Scientist: The starting design is a nanobody against the ubiquitin-like protein ATG12 from Apatococcus.

The target sequence is: MAAPPVEKVTLRLKSVAGAPQVAQERVKVTPQQKFSEVSQYVRGKCQGKPVLLFLNAAFSPSPEETVGALHKAYKDSQGELVVQYAFVQAWG

The nanobody, numbered sequentially along its chain, is: QVQLQESGGGSVQAGGSLRLSCVASGSVSSITEMDWYRQAPGKQRELVAGIARDGSLNYGDFVKGRFTISRDNAKNTVYLQMDSLKPEDTAVYYCAADTRITPTMELQYWGHGTQVTVSS

Folding the sequences together gives this model.
Amino acid sequence: MAAPPVEKVTLRLKSVAGAPQVAQERVKVTPQQKFSEVSQYVRGKCQGKPVLLFLNAAFSPSPEETVGALHKAYKDSQGELVVQYAFVQAWG
Amino acid sequence: QVQLQESGGGSVQAGGSLRLSCVASGSVSSITEMDWYRQAPGKQRELVAGIARDGSLNYGDFVKGRFTISRDNAKNTVYLQMDSLKPEDTAVYYCAADTRITPTMELQYWGHGTQVTVSS
């Protein structure tokens, strides 16, 4: 079986609020992949510390959303989905 | 883990030709595709050409048969042969490599870019 390659979508990972910036900011992800996989990847790069991932500086997607759906809805003018991440502070 | 070094850029008259090279080093076995992108001042970065591990090719619409991507696996090098150059092709040309990290995720590595200038 030689299925045509599924076109991956590009995420651009951007640290905010003092979190460390990942060395390779662009990650390509299969559109069917759940957002939780992106969260897991970023947490691993932050040495397992708790991080919050969000879009548009305010919106944190459900872990079960697909990356493809989020990319379609929120991609920027260059066709990339900008995913911000920050260390979790103590929240009431 | 992957380093990319472009070469072969320069200045050329319209109608001329250039050949760009991109040498990959480091964890090259993880590379699934190598691409050329370009970015002119004030414009978005755009795909020029790509070659996947299985040999599949992809060209940007503006190429229209003028550019050819090829690969020498023994040297971990991809080439971009650019013919019939136009002033509109003036840009910084970047090599990029997609590298597999899981079945569903790839990291993208970028070279520093090489300038191509086409004068009328």
């Amino acid at each position: 079986m030689a299925a045509p390659p599924v076109e991956k979508v590009t995420l651009r990972l951007k640290s905010v609020a003092g979190a460390p910036q990942v060395a390779q900011e662009r990650v390509k992800v299969t559109p069917q992949q759940k957002f939780s996989e992106v969260s897991q990847y970023v947490r691993g790069k932050c040495q397992g510390k708790p991080v919050l991932l969000f879009l548009n500086a305010a919106f944190s997607p459900s872990p079960e959303e697909t990356v493809g759906a989020l990319h379609k809805a929120y991609k920027d003018s260059q066709g990339e989905l900008v995913v911000q991440y920050a260390f979790v502070q103590a929240w009431g | 883990q992957v380093q990319l070094q472009e070469s072969g850029g320069g200045s050329v008259q319209a109608g001329g030709s250039l050949r760009l090279s991109c040498v990959a080093s480091g964890s090259v076995s993880s590379i699934t595709e190598m691409d050329w992108y370009r970015q002119a001042p004030g414009k978005q970065r755009e795909l020029v050409a790509g070659i996947a591990r299985d040999g599949s090719l992809n060209y940007g619409d503006f190429v229209k048969g003028r550019f050819t991507i090829s690969r020498d696996n023994a040297k971990n090098t991809v080439y971009l042969q650019m013919d019939s150059l136009k002033p509109e092709d003036t840009a910084v040309y970047y090599c990029a490599a997609d590298t597999r990290i899981t079945p569903t995720m790839e990291l993208q590595y970028w070279g520093h870019g090489t300038q191509v200038t086409v004068s009328s």

How does it sit?

Colleague: Mostly through CDR3, which runs alongside a target strand. The binder's Thr104, Glu106 and Gln108 form backbone hydrogen bonds with the target's Thr30, Lys28 and Arg26, respectively. Its Ile101, Met105 and Leu107 gather around Tyr41 on a target helix, while its Asp98 and Glu106 form salt bridges with the target's Lys28 and Lys8. These structures, and every gain, loss or tie we discuss, are computational estimates rather than measurements.

Scientist: What does Leu107→Ala do in CDR3?

Colleague: It scores far below the starting design. Leucine rests against the target's Gln24, Val27 and Tyr41, whereas the alanine variant has no reliable docked position. A methyl group is probably too short to bridge the target's strand and helix.

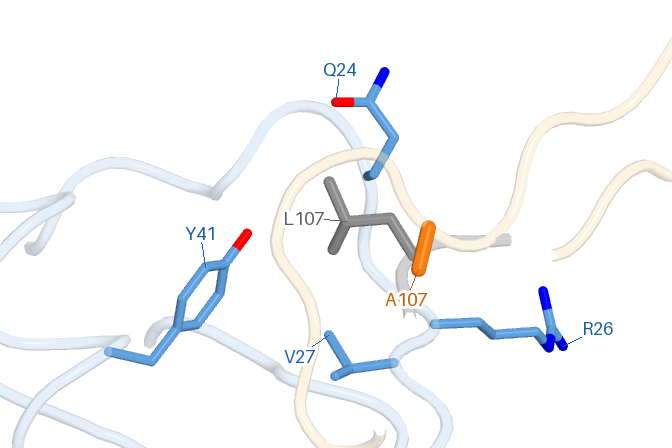
Leu107→Ala laid onto the starting pose, with the old side chain gray, the new one orange, and target Gln24, Arg26, Val27 and Tyr41 blue. Dashes in these pictures mark polar contacts in a single prediction; some don't hold up in repeat predictions, and the text doesn't count them.

Scientist: And Leu107→Glu?

Colleague: That is predicted to stabilize the complex, and it becomes the template, our best design so far. Glutamate still lies against the target's Gln24 and Tyr41, and adds a hydrogen bond to Tyr41 and a salt bridge to Lys45. Both it and binder Met105 lose touch with target Val27, but the polar gains apparently outweigh that.

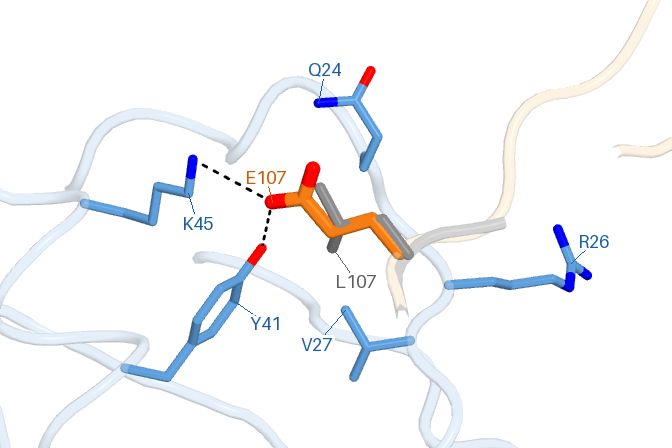
Leu107→Glu with target Gln24, Val27, Tyr41 and Lys45.

Scientist: What about Met105→Pro/Glu106→Arg/Gln108→Asn?

Colleague: This variant falls far below the template, with no dependable pose. Proline could distort the paired backbone and remove methionine's packing on target Val29 and Tyr41, while arginine would put a positive charge near target Lys8. With position 108 changing too, no single substitution can be blamed.

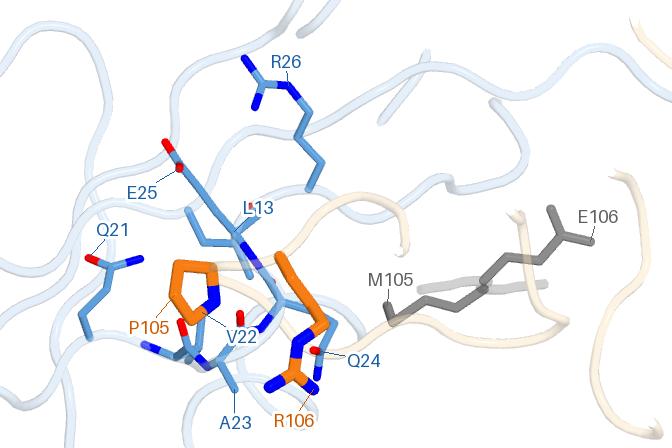
Met105→Pro/Glu106→Arg laid onto the template's pose, with target Gln24, Glu25 and Arg26.

Scientist: How does Thr104→Glu/Glu106→Gln/Gln108→Glu fare?

Colleague: It is predicted to destabilize the complex greatly. All three positions pair with the target's backbone in the template, and the variant's placement is uncertain. Glutamine gives up the charge that attracts target Lys8, and Glu104 might be repelled by target Glu37, though both explanations are inferences.

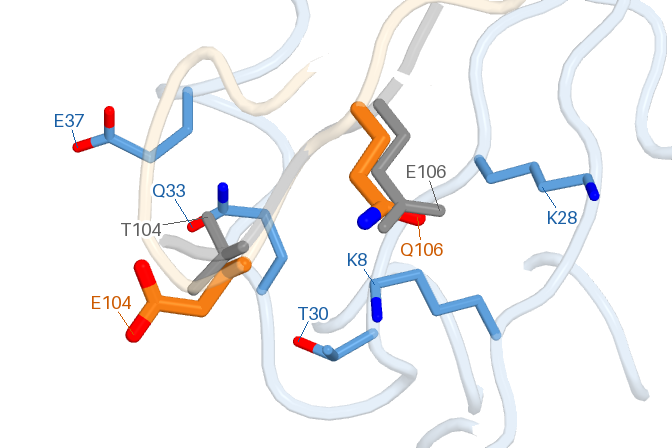
Thr104→Glu/Glu106→Gln with target Lys8, Thr30, Gln33 and Glu37.

Scientist: Suppose we take Ile101→Ser/Thr104→Lys/Tyr109→Ser.

Colleague: That scores below the template. Lys104 gains a salt bridge to target Glu37 but loses threonine's hydrogen bonds to Thr30 and Gln33. Ser101 only grazes target Tyr41, and Ser109 trades packing on target Gln24 for a hydrogen bond. Elsewhere, binder Met105 regains Val27 and Glu106 stops packing on Lys8. The new contacts seem not to repay those lost.

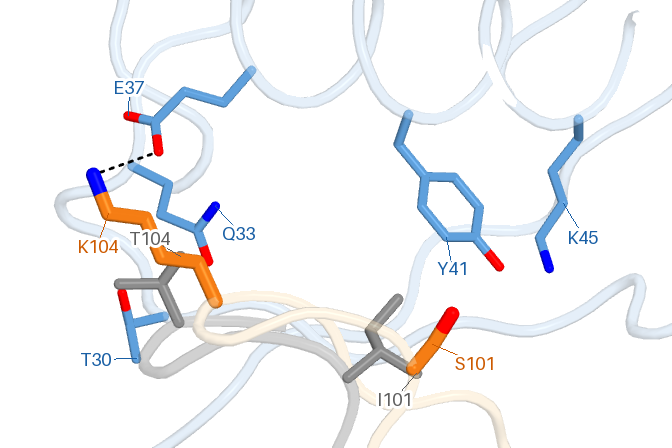
Thr104→Lys/Ile101→Ser with target Thr30, Gln33, Glu37 and Tyr41.

Scientist: And Ile101→Leu/Tyr109→Phe?

Colleague: It scores about level with the template, which stays. Leucine covers target Tyr41 as isoleucine does, and phenylalanine still meets target Gln24, suggesting the tyrosine hydroxyl is dispensable. Binder Glu106 loses its salt bridge to Lys8 with no evident net cost.

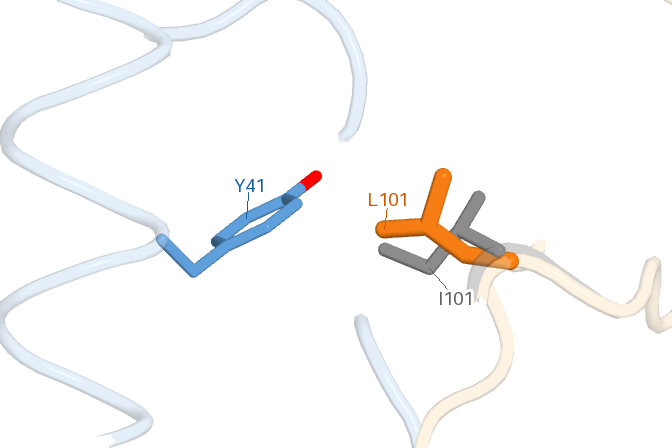
Ile101→Leu beside target Tyr41.

Scientist: What happens with Thr99→Ile/Glu106→Ser/Glu107→Leu?

Colleague: A large destabilization is predicted, and no convincing pose emerges. Thr99 has no steady target contact to lose, but the other substitutions remove acids facing the target's Lys8 and Lys45. The starting design docks with Leu107, so that residue alone is unlikely to explain the whole drop.

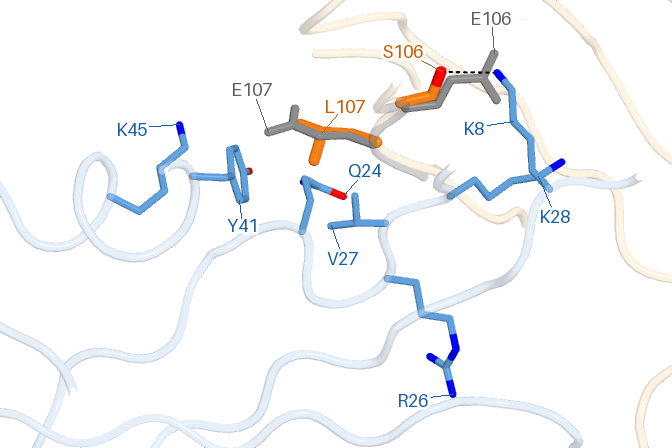
Glu107→Leu/Glu106→Ser with target Lys8, Gln24, Tyr41 and Lys45.

Scientist: How about Glu33→Arg/Thr104→Ser, which involves CDR1 as well?

Colleague: This one scores above the template and replaces it. Serine keeps threonine's backbone bond to target Thr30, its hydrogen bond to target Gln33 and its packing on both. The binder's position 33 makes no steady contact before or after, and Glu106 loses its salt bridge to target Lys8. The contacts don't explain the gain.

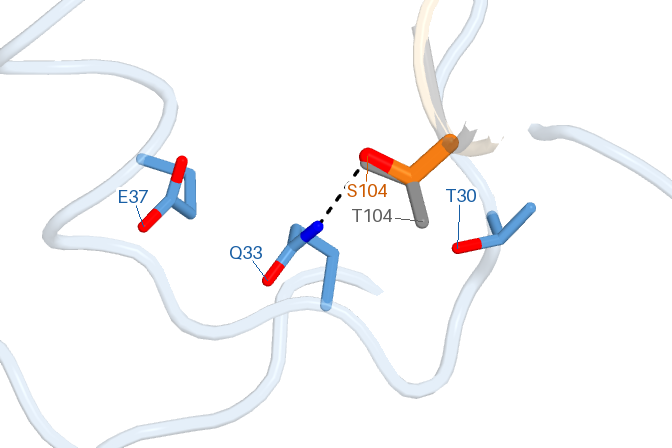
Thr104→Ser with target Thr30, Gln33 and Glu37.

Scientist: What does Met105→Tyr give?

Colleague: It is predicted to destabilize the complex. Tyrosine keeps methionine's contacts with target Val29 and Tyr41, reaches Gln33 and hydrogen-bonds to the backbone of Glu37. However, the binder's Ile101 and Glu107 both stop packing on Tyr41. The rigid ring may make room for itself at its neighbors' expense.

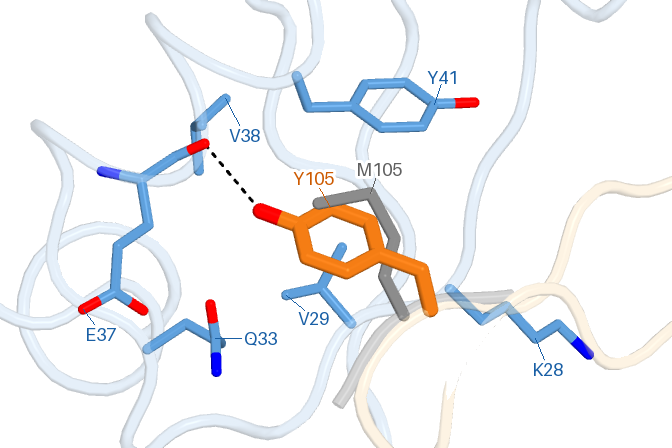
Met105→Tyr among target Val29, Gln33, Glu37 and Tyr41.

Scientist: And Met105→Phe/Glu106→Ser?

Colleague: The pair scores below the template. Phenylalanine adds the target's Val27 and Val38 to methionine's contacts. Serine keeps the backbone bond to target Lys28 but swaps packing on Lys8 for a hydrogen bond. Either the ring's bulk or the missing acid could be responsible.

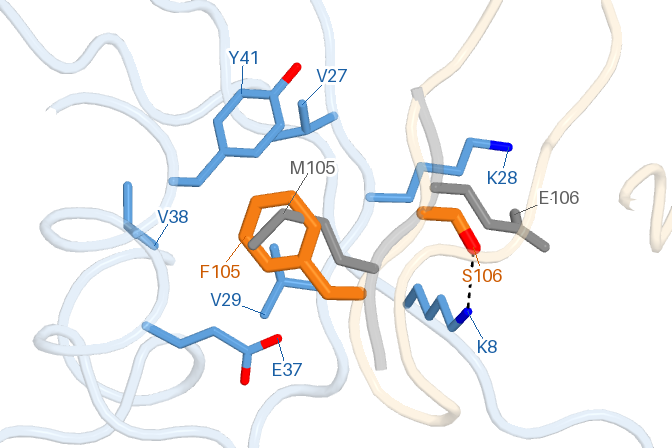
Met105→Phe/Glu106→Ser with target Lys8, Val27, Val29, Val38 and Tyr41.

Scientist: What about Glu107→Tyr/Gln108→Tyr/Tyr109→Ser?

Colleague: It lands far below the template, without a trustworthy binding geometry. The original residues engage the target's Gln24, Arg26, Tyr41 and Lys45. Losing the salt bridge to Lys45 while introducing adjacent rings could unsettle this end of the loop, but the effects aren't separated here.

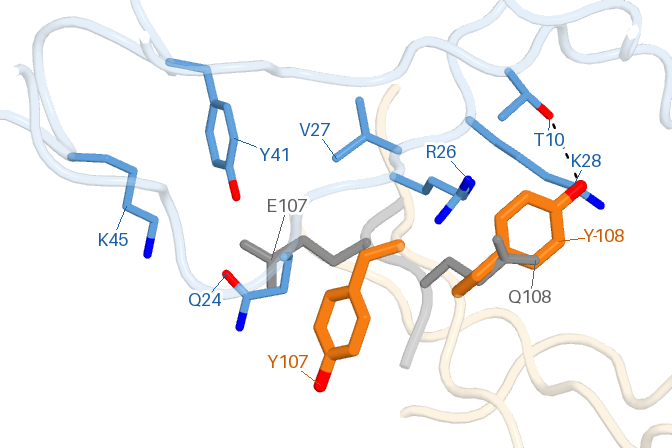
Glu107→Tyr/Gln108→Tyr with target Gln24, Arg26, Tyr41 and Lys45.

Scientist: How does Ser104→Asp compare?

Colleague: Predicted stability is essentially unchanged, so serine stays. Aspartate keeps the backbone bond and packing with target Thr30 and adds another hydrogen bond to it, while letting go of target Gln33. It looks like an even trade between short polar residues.

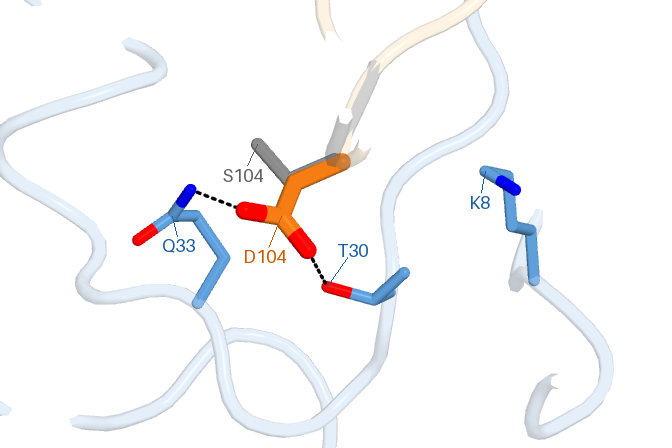
Ser104→Asp with target Lys8, Thr30 and Gln33.

Scientist: And Glu107→Tyr by itself?

Colleague: That is predicted to destabilize the complex severely. No reliable pose remains, so this substitution could account for the earlier triple variant's result on its own. Tyrosine cannot replace glutamate's salt bridge to target Lys45. Since uncharged leucine does dock, the ring's shape probably matters too.

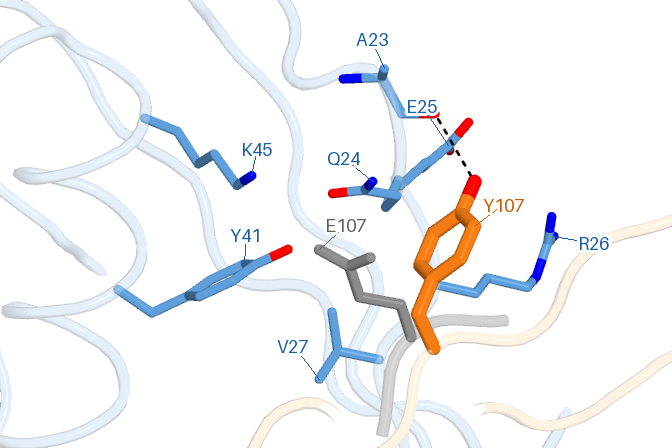
Glu107→Tyr with target Gln24, Val27, Tyr41 and Lys45.

Scientist: What comes of Asp35→Ser/Ile101→Leu/Glu107→Gly?

Colleague: The variant scores far below the template and finds no well-defined position. Asp35, in CDR1, only brushes target Lys28, and Leu101 is tolerated in an earlier pair. Glycine is the likeliest cause, since it removes the side chain that reaches target Gln24, Tyr41 and Lys45. That echoes the alanine result, although it isn't isolated here.

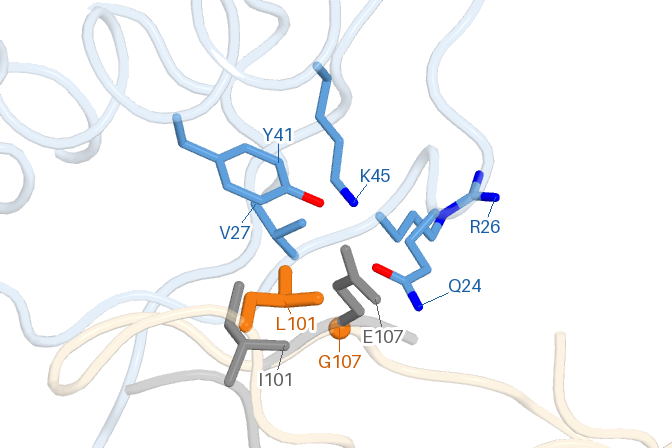
Glu107→Gly/Ile101→Leu with target Gln24, Tyr41 and Lys45.

Scientist: And Ala52→Leu/Thr99→Val/Glu106→Asp?

Colleague: Together they are predicted to stabilize the complex, and all three enter the template. Aspartate keeps the backbone bond to target Lys28 and the packing on Lys8, and restores the salt bridge to Lys8. Position 52, in CDR2, and position 99 have no steady target contact either way. The shorter acid may place its charge better, but the others could help by shaping the loops.

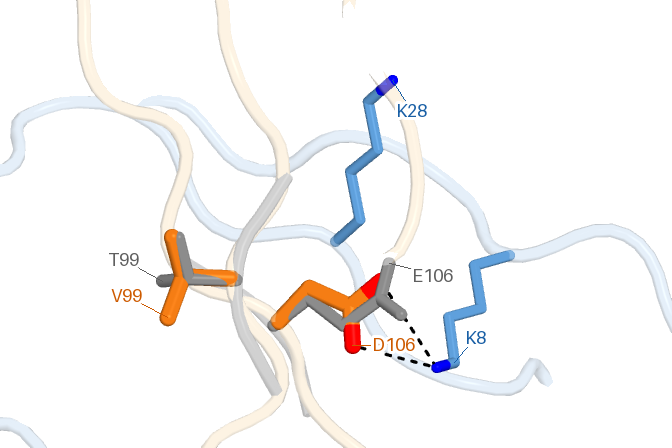
Glu106→Asp/Thr99→Val with target Lys8 and Lys28.

Scientist: What about Met105→Phe/Asp106→Ser/Gln108→Glu?

Colleague: It scores well below the template, a large drop. Phenylalanine again reaches target Val27 and Val38, and Glu108 keeps glutamine's contacts with target Arg26 without gaining a salt bridge. Ser106 offers Lys8 only a hydrogen bond, while the binder's Ile101 comes off Tyr41 and its Ser104 stops packing on Gln33. These losses plausibly outweigh the added packing, even though binder Arg100 no longer sits near Lys8.

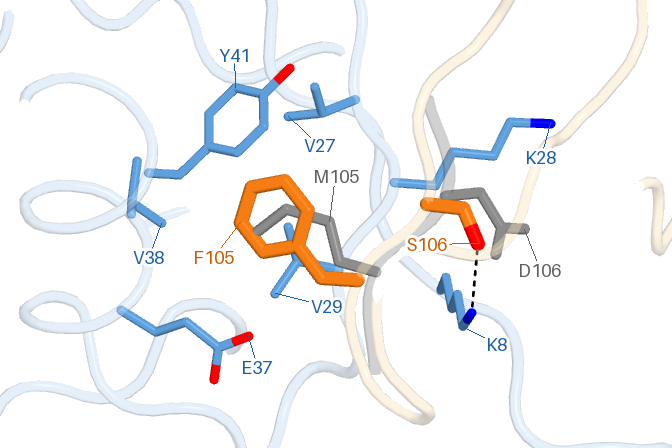
Met105→Phe/Asp106→Ser with target Lys8, Val27, Val29, Val38 and Tyr41.

Scientist: What does Arg100→Ile do?

Colleague: It scores about the same, and the template keeps arginine. Isoleucine removes a positive charge near target Lys8 but makes no steady contact itself. The repulsion may be mild, or arginine may contribute something that offsets it.

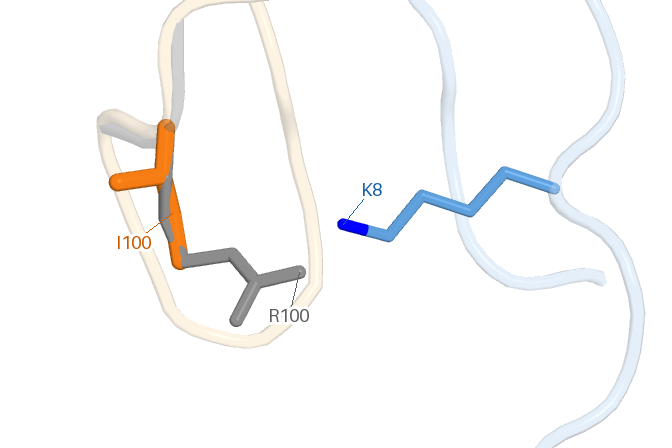
Arg100→Ile near target Lys8.

Scientist: Which design is best overall?

Colleague: The one carrying Glu33→Arg/Ala52→Leu/Thr99→Val/Thr104→Ser/Glu106→Asp/Leu107→Glu. It scores far above the starting design, though its predicted interface is only moderately confident.

Its sequence is: QVQLQESGGGSVQAGGSLRLSCVASGSVSSITRMDWYRQAPGKQRELVAGILRDGSLNYGDFVKGRFTISRDNAKNTVYLQMDSLKPEDTAVYYCAADVRITPSMDEQYWGHGTQVTVSS

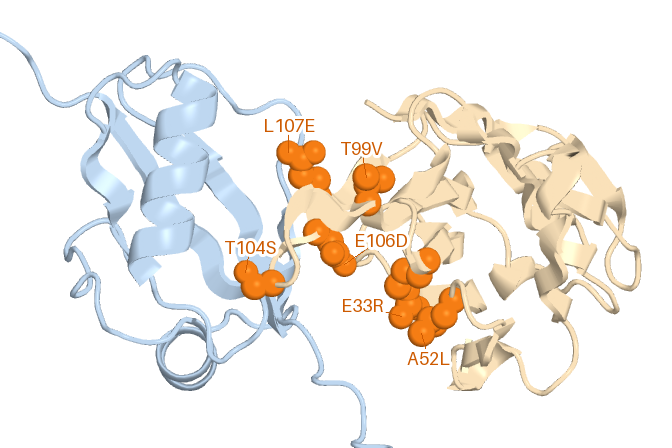
The final complex, with the target pale blue, the binder pale orange and side chains that differ from the start as orange spheres.

Scientist: So what does this target want from a binder?

Colleague: The predictions favor a CDR3 whose positions 104, 106 and 108 pair with the target's backbone at Thr30, Lys28 and Arg26. Position 107 has the clearest side-chain preference: glutamate, which lies against target Tyr41 and reaches Lys45. Leucine is second best, while alanine and tyrosine fare very poorly.

Around that anchor, they favor flexible methionine at 105 and isoleucine or leucine at 101, both against target Tyr41. Position 104 suits a short polar residue such as serine or aspartate, and 109 accepts tyrosine or phenylalanine against target Gln24. The best design also keeps Gln108 against Arg26, and has acids at 98 and 106 facing the target's Lys28 and Lys8. Every variant without an acid at 106 scores lower, though always with other substitutions present.

They disfavor tiny or aromatic residues at 107, rings at 105, and new side-chain contacts gained at the expense of the backbone pairing or the packing around target Tyr41.